Tuning a minibinder against an XRE family regulator

The target is an XRE family transcriptional regulator from Bacillales, or possibly one domain of it. The site is mostly helical and lies largely in the greasy second half of the chain.

Target sequence: MEYGAILRACRKRKGWTQEDLAHELDIEQADVSRFENDRKELPMTLFQKWAMVTGSQDVLVAFIAGMEGMSILTNILSTVGTSVIGGFISFLL

The starting binder has 91 residues and meets the site with a helix and several strands.

Starting sequence: DLIRMKAQKIINVLRALAIKIAKVAGATRKESIDKNGALVIDDIGTSKKSGDIATLRMTALFDKDKRTVTLTFRRVIRGVITEKSLTFNLN

Predicted structure:
Amino acid sequence: MEYGAILRACRKRKGWTQEDLAHELDIEQADVSRFENDRKELPMTLFQKWAMVTGSQDVLVAFIAGMEGMSILTNILSTVGTSVIGGFISFLL
Amino acid sequence: DLIRMKAQKIINVLRALAIKIAKVAGATRKESIDKNGALVIDDIGTSKKSGDIATLRMTALFDKDKRTVTLTFRRVIRGVITEKSLTFNLN
Repeated sequence: MEYGAILRACRKRKGWTQEDLAHELDIEQADVSRFENDRKELPMTLFQKWAMVTGSQDVLVAFIAGMEGMSILTNILSTVGTSVIGGFISFLL
Repeated sequence: DLIRMKAQKIINVLRALAIKIAKVAGATRKESIDKNGALVIDDIGTSKKSGDIATLRMTALFDKDKRTVTLTFRRVIRGVITEKSLTFNLN
């Protein structure tokens, strides 16, 4: 399963740039880009922190449910994450 | 059995996602079952800027004969409908 797309969706749902997230995680922006493009292996603890700081505990729950849960969430977010869900959230905030 | 378990995993992920969406957006979340047996989750909120209402309806329909779960997402803002769906094959 490709984690990069899910990680990017978490950041974009928060409205953060890669640099914003890098600062929050205390890592380099280039590493954020590499993680989001599956160019670098993400440690589990950093994955959990990524989900937490972006307010994406739903991602953490799916991950705990196993790889099947992560695949399901990835499919949902790639289809509706920005277009439908993102528009709903941004309008109300 | 196995098909129902696979369907339940998809429904659980949707439910967890819906809870998070409502929390982030400050929306009210309500669950129901429609006439076809589909899980229906309605998120309803009021824009802090304009006072306009927005809704997001998320549904999950398990079809045992087709061995599928179909999710639909329907957002309504100021009468404008944005809708997308996806289907999971349970085979």

All structures and binding outcomes here are computed predictions, not assay measurements. Each trial mutates the template, meaning the best design so far. Mutated residues are always the binder's, and the residues they touch are the target's.

Suppose we mutate arginine 75 to serine. This strand residue hydrogen bonds to the backbone of target Ser83 and Val84 and rests against Val84, Gly87 and Phe88. Is the binder poorer for it?

Prediction: No, it is better, and becomes the template. Ser75 only grazes Val84, which binder Phe73 now reaches. Removing a bulky charge from a greasy surface may outweigh the lost hydrogen bonds.

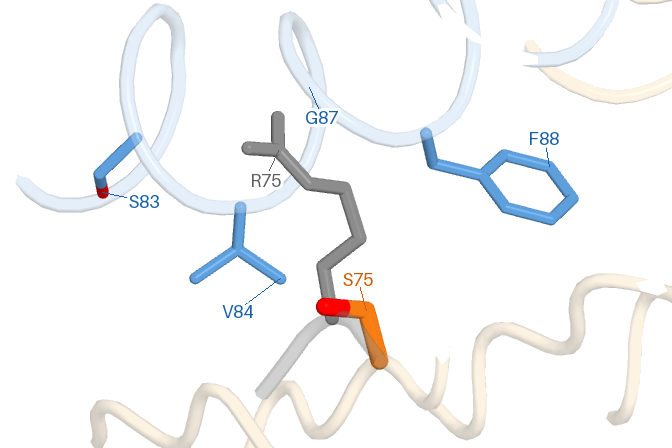
Arginine 75 to serine near target Ser83, Val84, Gly87 and Phe88, with the old side chain gray, the new one orange and the target's residues blue. In every panel, a dashed line is a polar contact in that particular model; the text goes by what most predictions agree on, which may be fewer bonds.

If we introduce methionine 5 to glutamate and lysine 20 to serine, both in the helix, does binding go down? Met5 has no lasting contact, while Lys20 touches target Asp58 and hydrogen bonds to Gly55's backbone, near the positive Arg13.

Prediction: No, it goes up, and both mutations stay. Ser20 hydrogen bonds to Asp58 and the backbone of Gly55, Gln57 and Asp58. Glu5 makes no steady contact, so serine's fit and the relieved repulsion are the likelier causes, though neither mutation is tested alone.

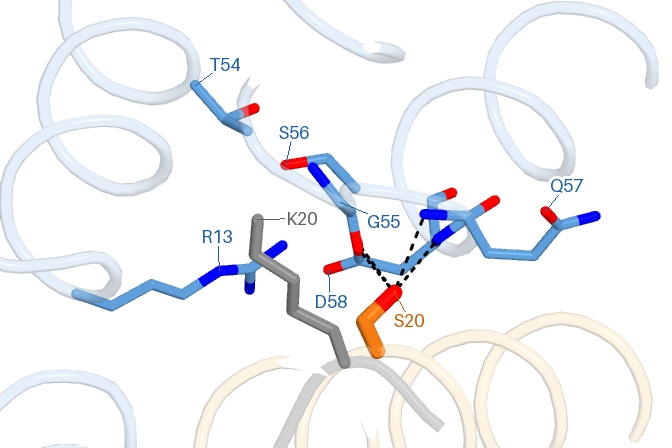
Lysine 20 to serine, with target Arg13 and Thr54 through Asp58.

How would valine 13 to alanine with isoleucine 21 to leucine change the interaction? Along the helix, Val13 touches target Ala62, Ile72 and Leu73, and Ile21 touches Ile85, Phe88 and Ile89.

Prediction: It would weaken it greatly. Ala13 keeps only Ile72, and Leu21 trades Phe88 for Val61. Either change could loosen the hydrophobic packing.

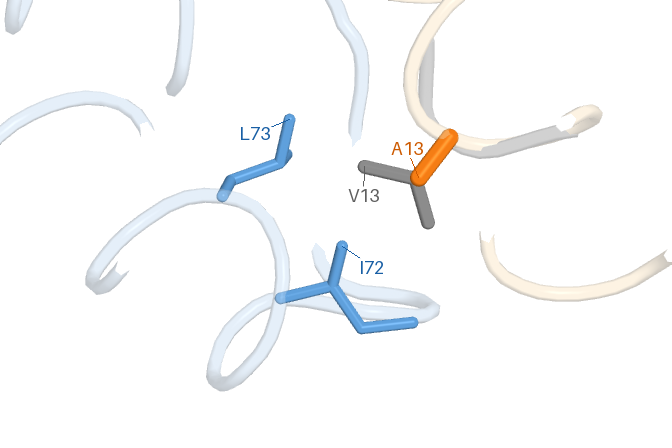
Valine 13 to alanine near target Ile72 and Leu73, with the old binder laid onto the new pose.

True or false: with serine 20 to phenylalanine, at the position hydrogen bonded to target Gly55, Gln57 and Asp58, the binder falls behind the template?

Prediction: True, it binds less well. Phe20 reaches target Ile6, Cys10 and Val59 instead, which apparently does not repay the lost hydrogen bonds.

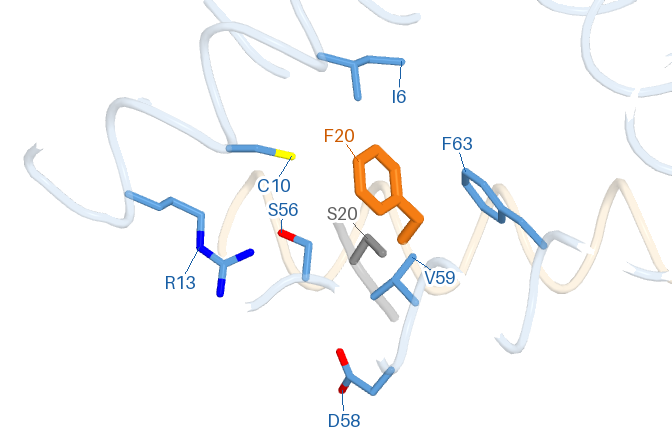
Serine 20 to phenylalanine, with target residues including Ile6, Cys10, Asp58 and Val59.

Does valine 13 to isoleucine, against target Ala62, Ile72 and Leu73, leave affinity unchanged?

Prediction: No, affinity increases, giving a new template. Ile13 keeps those partners and adds Gly69, while binder Lys6 gains a salt bridge to target Glu68. The extra carbon probably fills spare room.

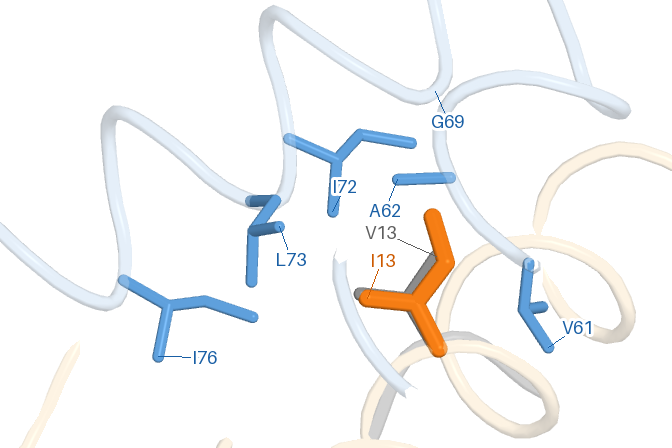
Valine 13 to isoleucine, with target Val61, Ala62, Gly69, Ile72, Leu73 and Ile76.

Does aspartate 52 to glutamate, on a strand beside target Phe91, make the binder stick better?

Prediction: No, binding stays roughly where it was, and so does the template. Glu52 still touches Phe91, and a longer acid presumably offers that ring little.

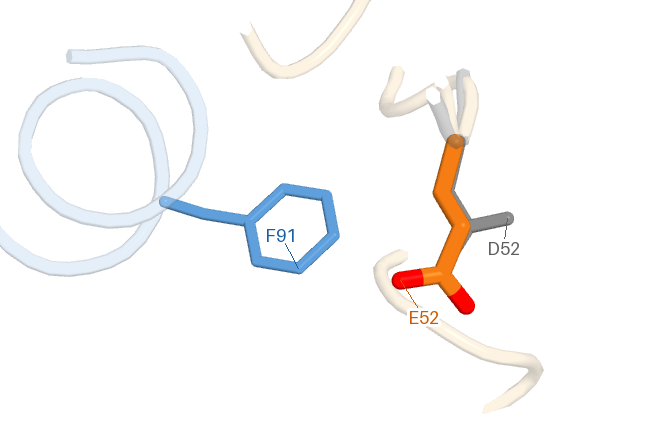
Aspartate 52 to glutamate beside target Phe91.

Suppose we mutate threonine 55 to valine, at a strand position that just brushes target Phe88. Does the binder get worse?

Prediction: No, it is about as good as before, and the template stands. The similarly shaped valine also brushes Phe88, likely too lightly to matter.

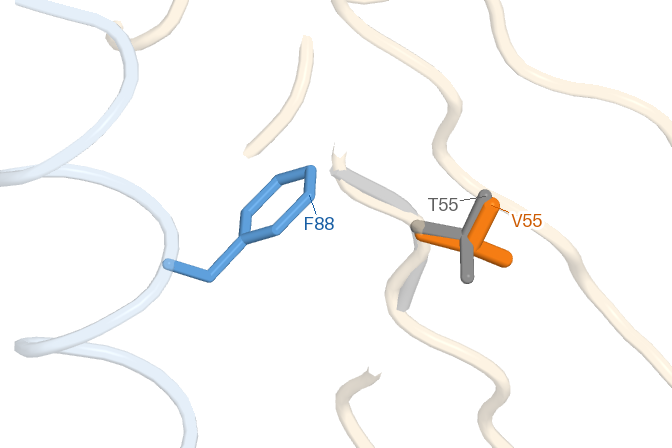
Threonine 55 to valine near target Phe88.

If we introduce lysine 49 to valine, in a loop that grazes target Leu93, does binding drop?

Prediction: No, it holds steady, and we keep the template. Val49 has no lasting contact. Binder Ser47 loses its hydrogen bond to target Phe91, at no apparent cost.

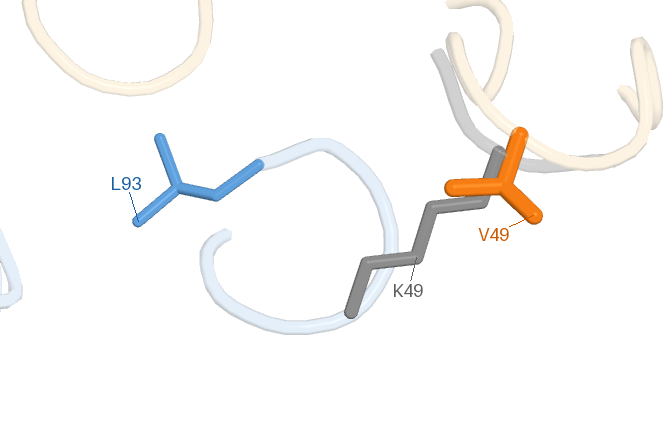
Lysine 49 to valine near target Leu93.

How would isoleucine 19 to aspartate with leucine 86 to alanine affect the interaction? Ile19, in the helix, lies against target Gln57, and Leu86, on a strand, against Asn75 and Ile76.

Prediction: It would weaken it sharply. Asp19 loses touch with the target, and Ala86 meets only Thr79. Both give up nonpolar surface, so either may be responsible.

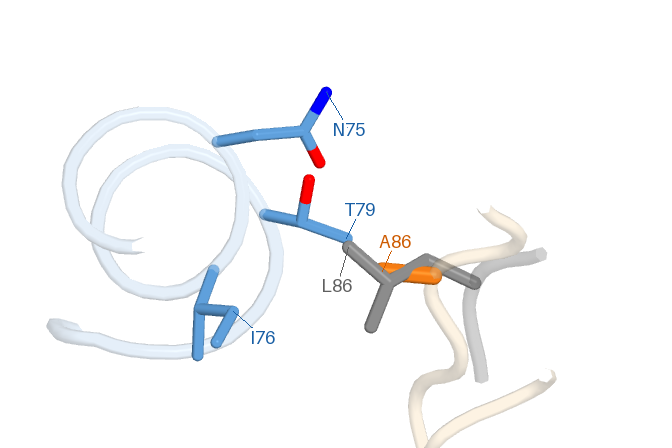
Leucine 86 to alanine, with target Asn75, Ile76 and Thr79.

True or false: with isoleucine 13 to valine and aspartate 43 to phenylalanine, the binder no longer matches the template? Ile13 sits among target Ala62, Gly69, Ile72 and Leu73, and the strand residue Asp43 touches target Phe88.

Prediction: True, it binds far less well. Val13 loses Gly69, and binder Lys6 loses its salt bridge, undoing an earlier gain. Phe43 still touches Phe88; its bulk may add to the damage, but it is not tested alone.

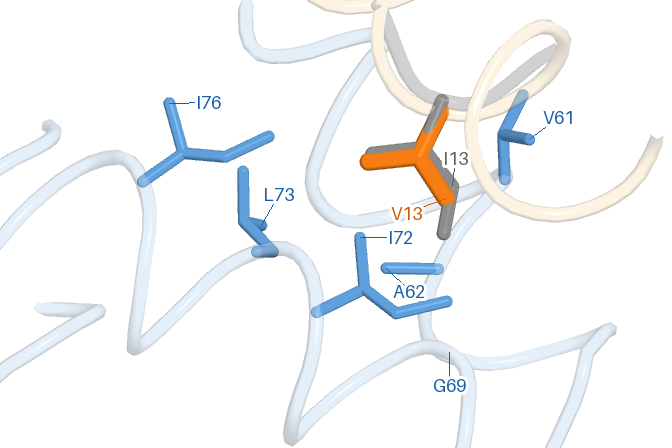
Isoleucine 13 to valine, with target Val61, Ala62, Gly69, Ile72, Leu73 and Ile76.

Does leucine 71 to alanine with leucine 86 to phenylalanine leave affinity intact? Both strand leucines contact target Ile76, and Leu86 also meets Asn75.

Prediction: No, affinity drops steeply. The complex has no reliable modelled arrangement, so contacts cannot explain the result. A cavity at 71 or crowding at 86 is only a guess.

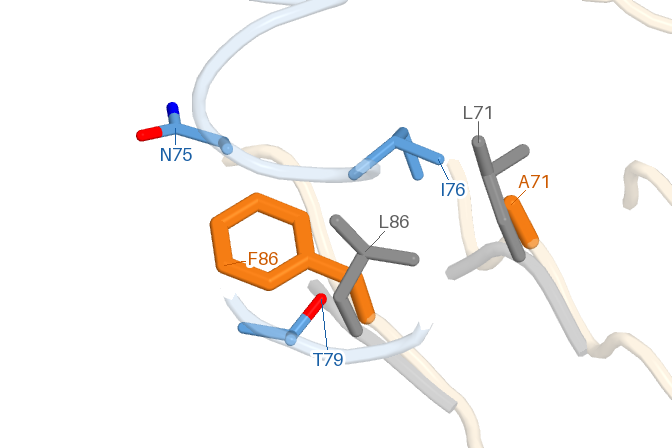
Leucine 71 to alanine and leucine 86 to phenylalanine, with target Asn75, Ile76 and Thr79.

Does serine 47 to asparagine improve binding? This strand serine leans on target Phe91 and hydrogen bonds to its backbone.

Prediction: No, binding is about the same, and the template stays. Asn47 makes the same contacts, so either polar side chain seems to serve.

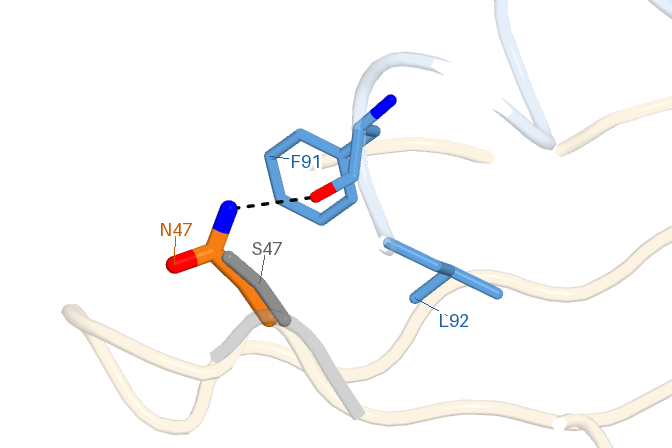
Serine 47 to asparagine, with target Phe91 and Leu92.

Suppose we combine leucine 17 to phenylalanine with aspartate 52 to serine. Leu17, in the helix, touches target Asp58 and Ile85, and Asp52 touches Phe91. Is this a poorer binder?

Prediction: No, it is about as good, and is not carried forward. Phe17 adds Ile76 and Ser52 keeps Phe91, but binder Lys6 loses its salt bridge. Gains and losses may cancel.

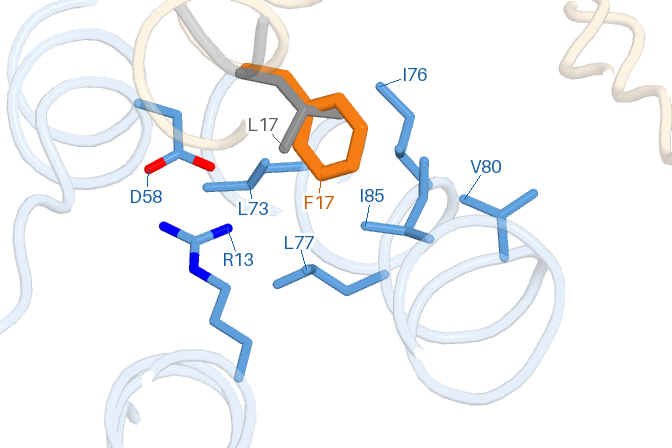
Leucine 17 to phenylalanine, with target residues including Asp58, Ile76 and Ile85.

If we introduce arginine 78 to isoleucine, in a loop resting on target Phe91, does binding go down?

Prediction: No, it holds steady, and the template is unchanged. Ile78 also rests on Phe91, suggesting the charge is dispensable.

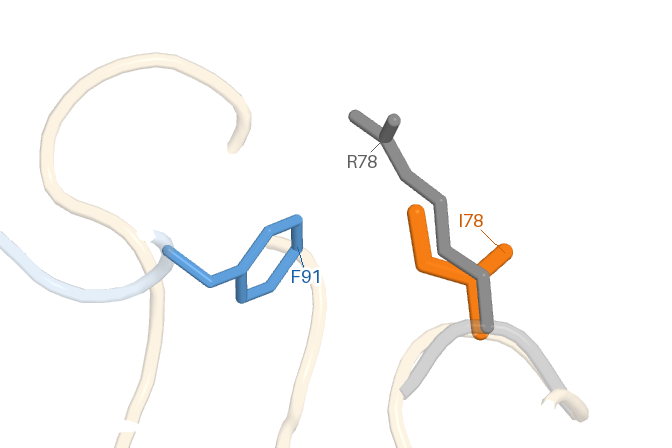
Arginine 78 to isoleucine beside target Phe91.

How would isoleucine 19 to threonine with leucine 86 to serine change the interaction? Ile19 contacts target Gln57, and Leu86 contacts Asn75 and Ile76.

Prediction: It would weaken it greatly. Thr19 hardly reaches Gln57, and Ser86 hydrogen bonds to Asn75 but leaves Ile76. Lost packing is again the likely cause, at either position or both.

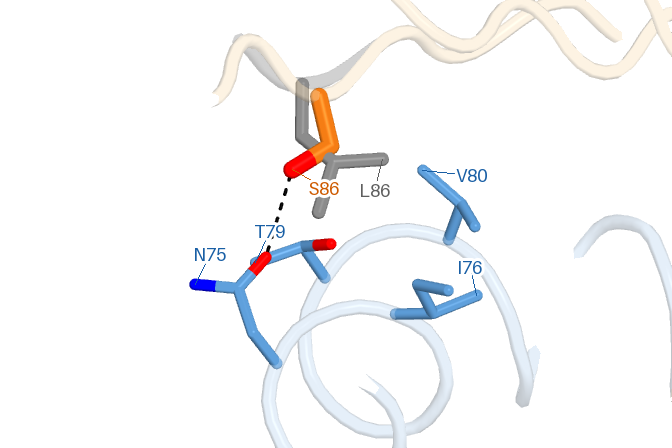
Leucine 86 to serine, with target Asn75, Ile76, Thr79 and Val80.

True or false: threonine 46 to aspartate, at a strand position skimming target Leu92, leaves the binder behind the template?

Prediction: False, it binds about as well, and the template stands. Asp46 likewise skims Leu92, probably too peripheral a contact to count. Binder Lys6 loses its salt bridge, so that bridge looks optional.

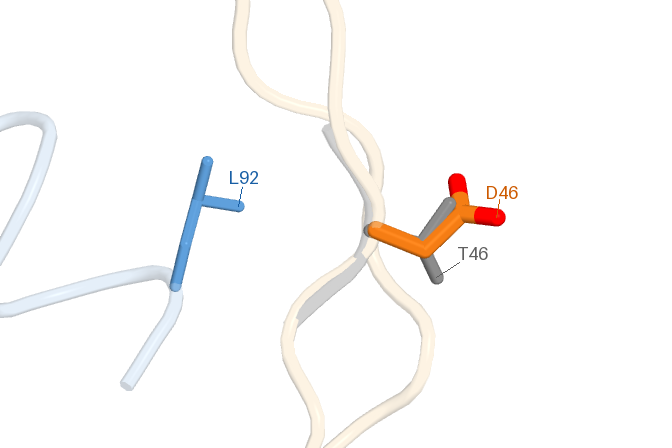
Threonine 46 to aspartate near target Leu92.

Does alanine 16 to serine leave affinity intact? This helix alanine nestles against target Gln57, Asp58 and Val61.

Prediction: No, affinity falls sharply. Ser16 keeps only Asp58, and binder Lys6 and Lys9 lose target Glu68 and Ala65, respectively. A hydroxyl in this snug spot may unseat the helix.

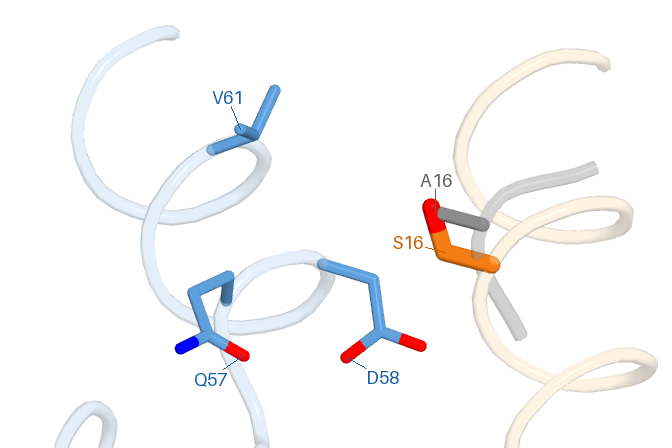
Alanine 16 to serine, with target Gln57, Asp58 and Val61.

Does serine 20 to valine with lysine 84 to threonine make the binder stick better? Ser20 hydrogen bonds to target Gly55, Gln57 and Asp58, while Lys84, on a strand, lies across Val80 and Val84.

Prediction: No, binding is much worse. Val20 makes no lasting contact, and Thr84 keeps only Val80. As with phenylalanine, losing serine's hydrogen bonds probably hurts, though Thr84 may share the blame.

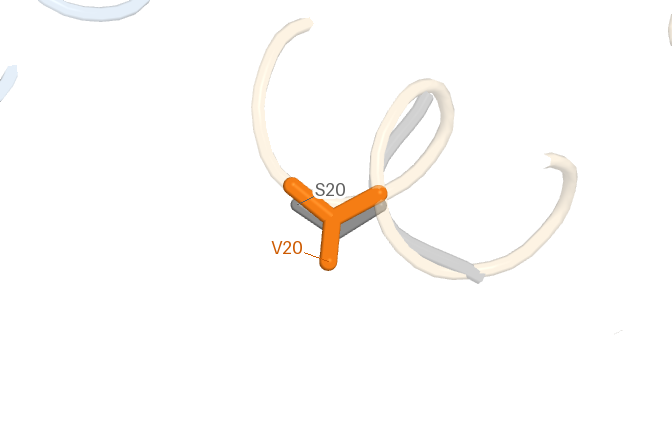
Serine 20 to valine, with the old binder laid onto the new pose and no target residue close enough to draw.

Suppose we pair valine 24 to isoleucine with arginine 78 to asparagine. Val24, in the helix, touches target Lys14 and Ile89, and Arg78 touches Phe91. Does the binder get worse?

Prediction: No, it gets better, and both mutations stay. Ile24 keeps Ile89 and trades Lys14 for Arg13, while Asn78 only brushes Phe91. Fuller packing at 24 is a plausible reason, but the two mutations are not separated.

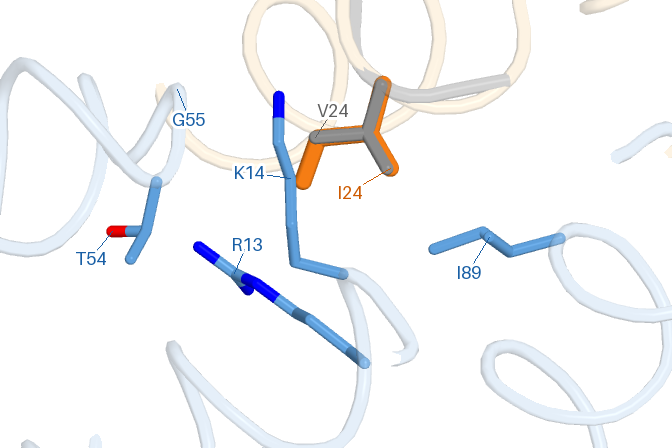
Valine 24 to isoleucine, with target Arg13, Lys14, Thr54, Gly55 and Ile89.

That design is the best overall, predicted to bind far better than the start, with a confidently modelled interface. It carries Glu5, Ile13, Ser20, Ile24, Ser75 and Asn78.

Final sequence: DLIREKAQKIINILRALAISIAKIAGATRKESIDKNGALVIDDIGTSKKSGDIATLRMTALFDKDKRTVTLTFRSVINGVITEKSLTFNLN

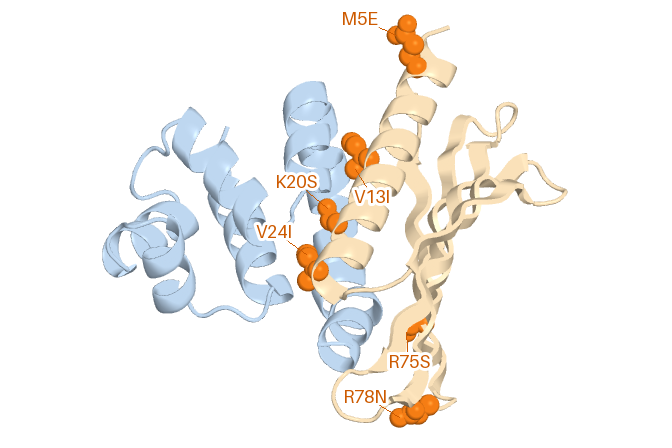
The final complex, target pale blue and binder pale orange, with side chains that differ from the start as orange spheres.

For this target, the predictions favor close hydrophobic packing around a small polar anchor. On the binder's helix, they favor isoleucine at 13 against target Ile72 and Leu73, alanine at 16 against Val61, and serine at 20 to hydrogen bond around Asp58. Serine at 16 and nonpolar replacements at 20 are best avoided. Binder Ile21 and Ile24 cover target Ile89.

On the strands, the predictions favor serine over arginine at 75, with binder Leu71, Phe73, Leu86 and Phe88 covering target Ile76. Binder Ile19, Leu71 and Leu86 look worth keeping, although that evidence comes only from paired mutations. Binder positions 46, 47, 49, 52, 55 and 78, near the target's chain end, tolerate the substitutions tried and offer little predicted gain by themselves.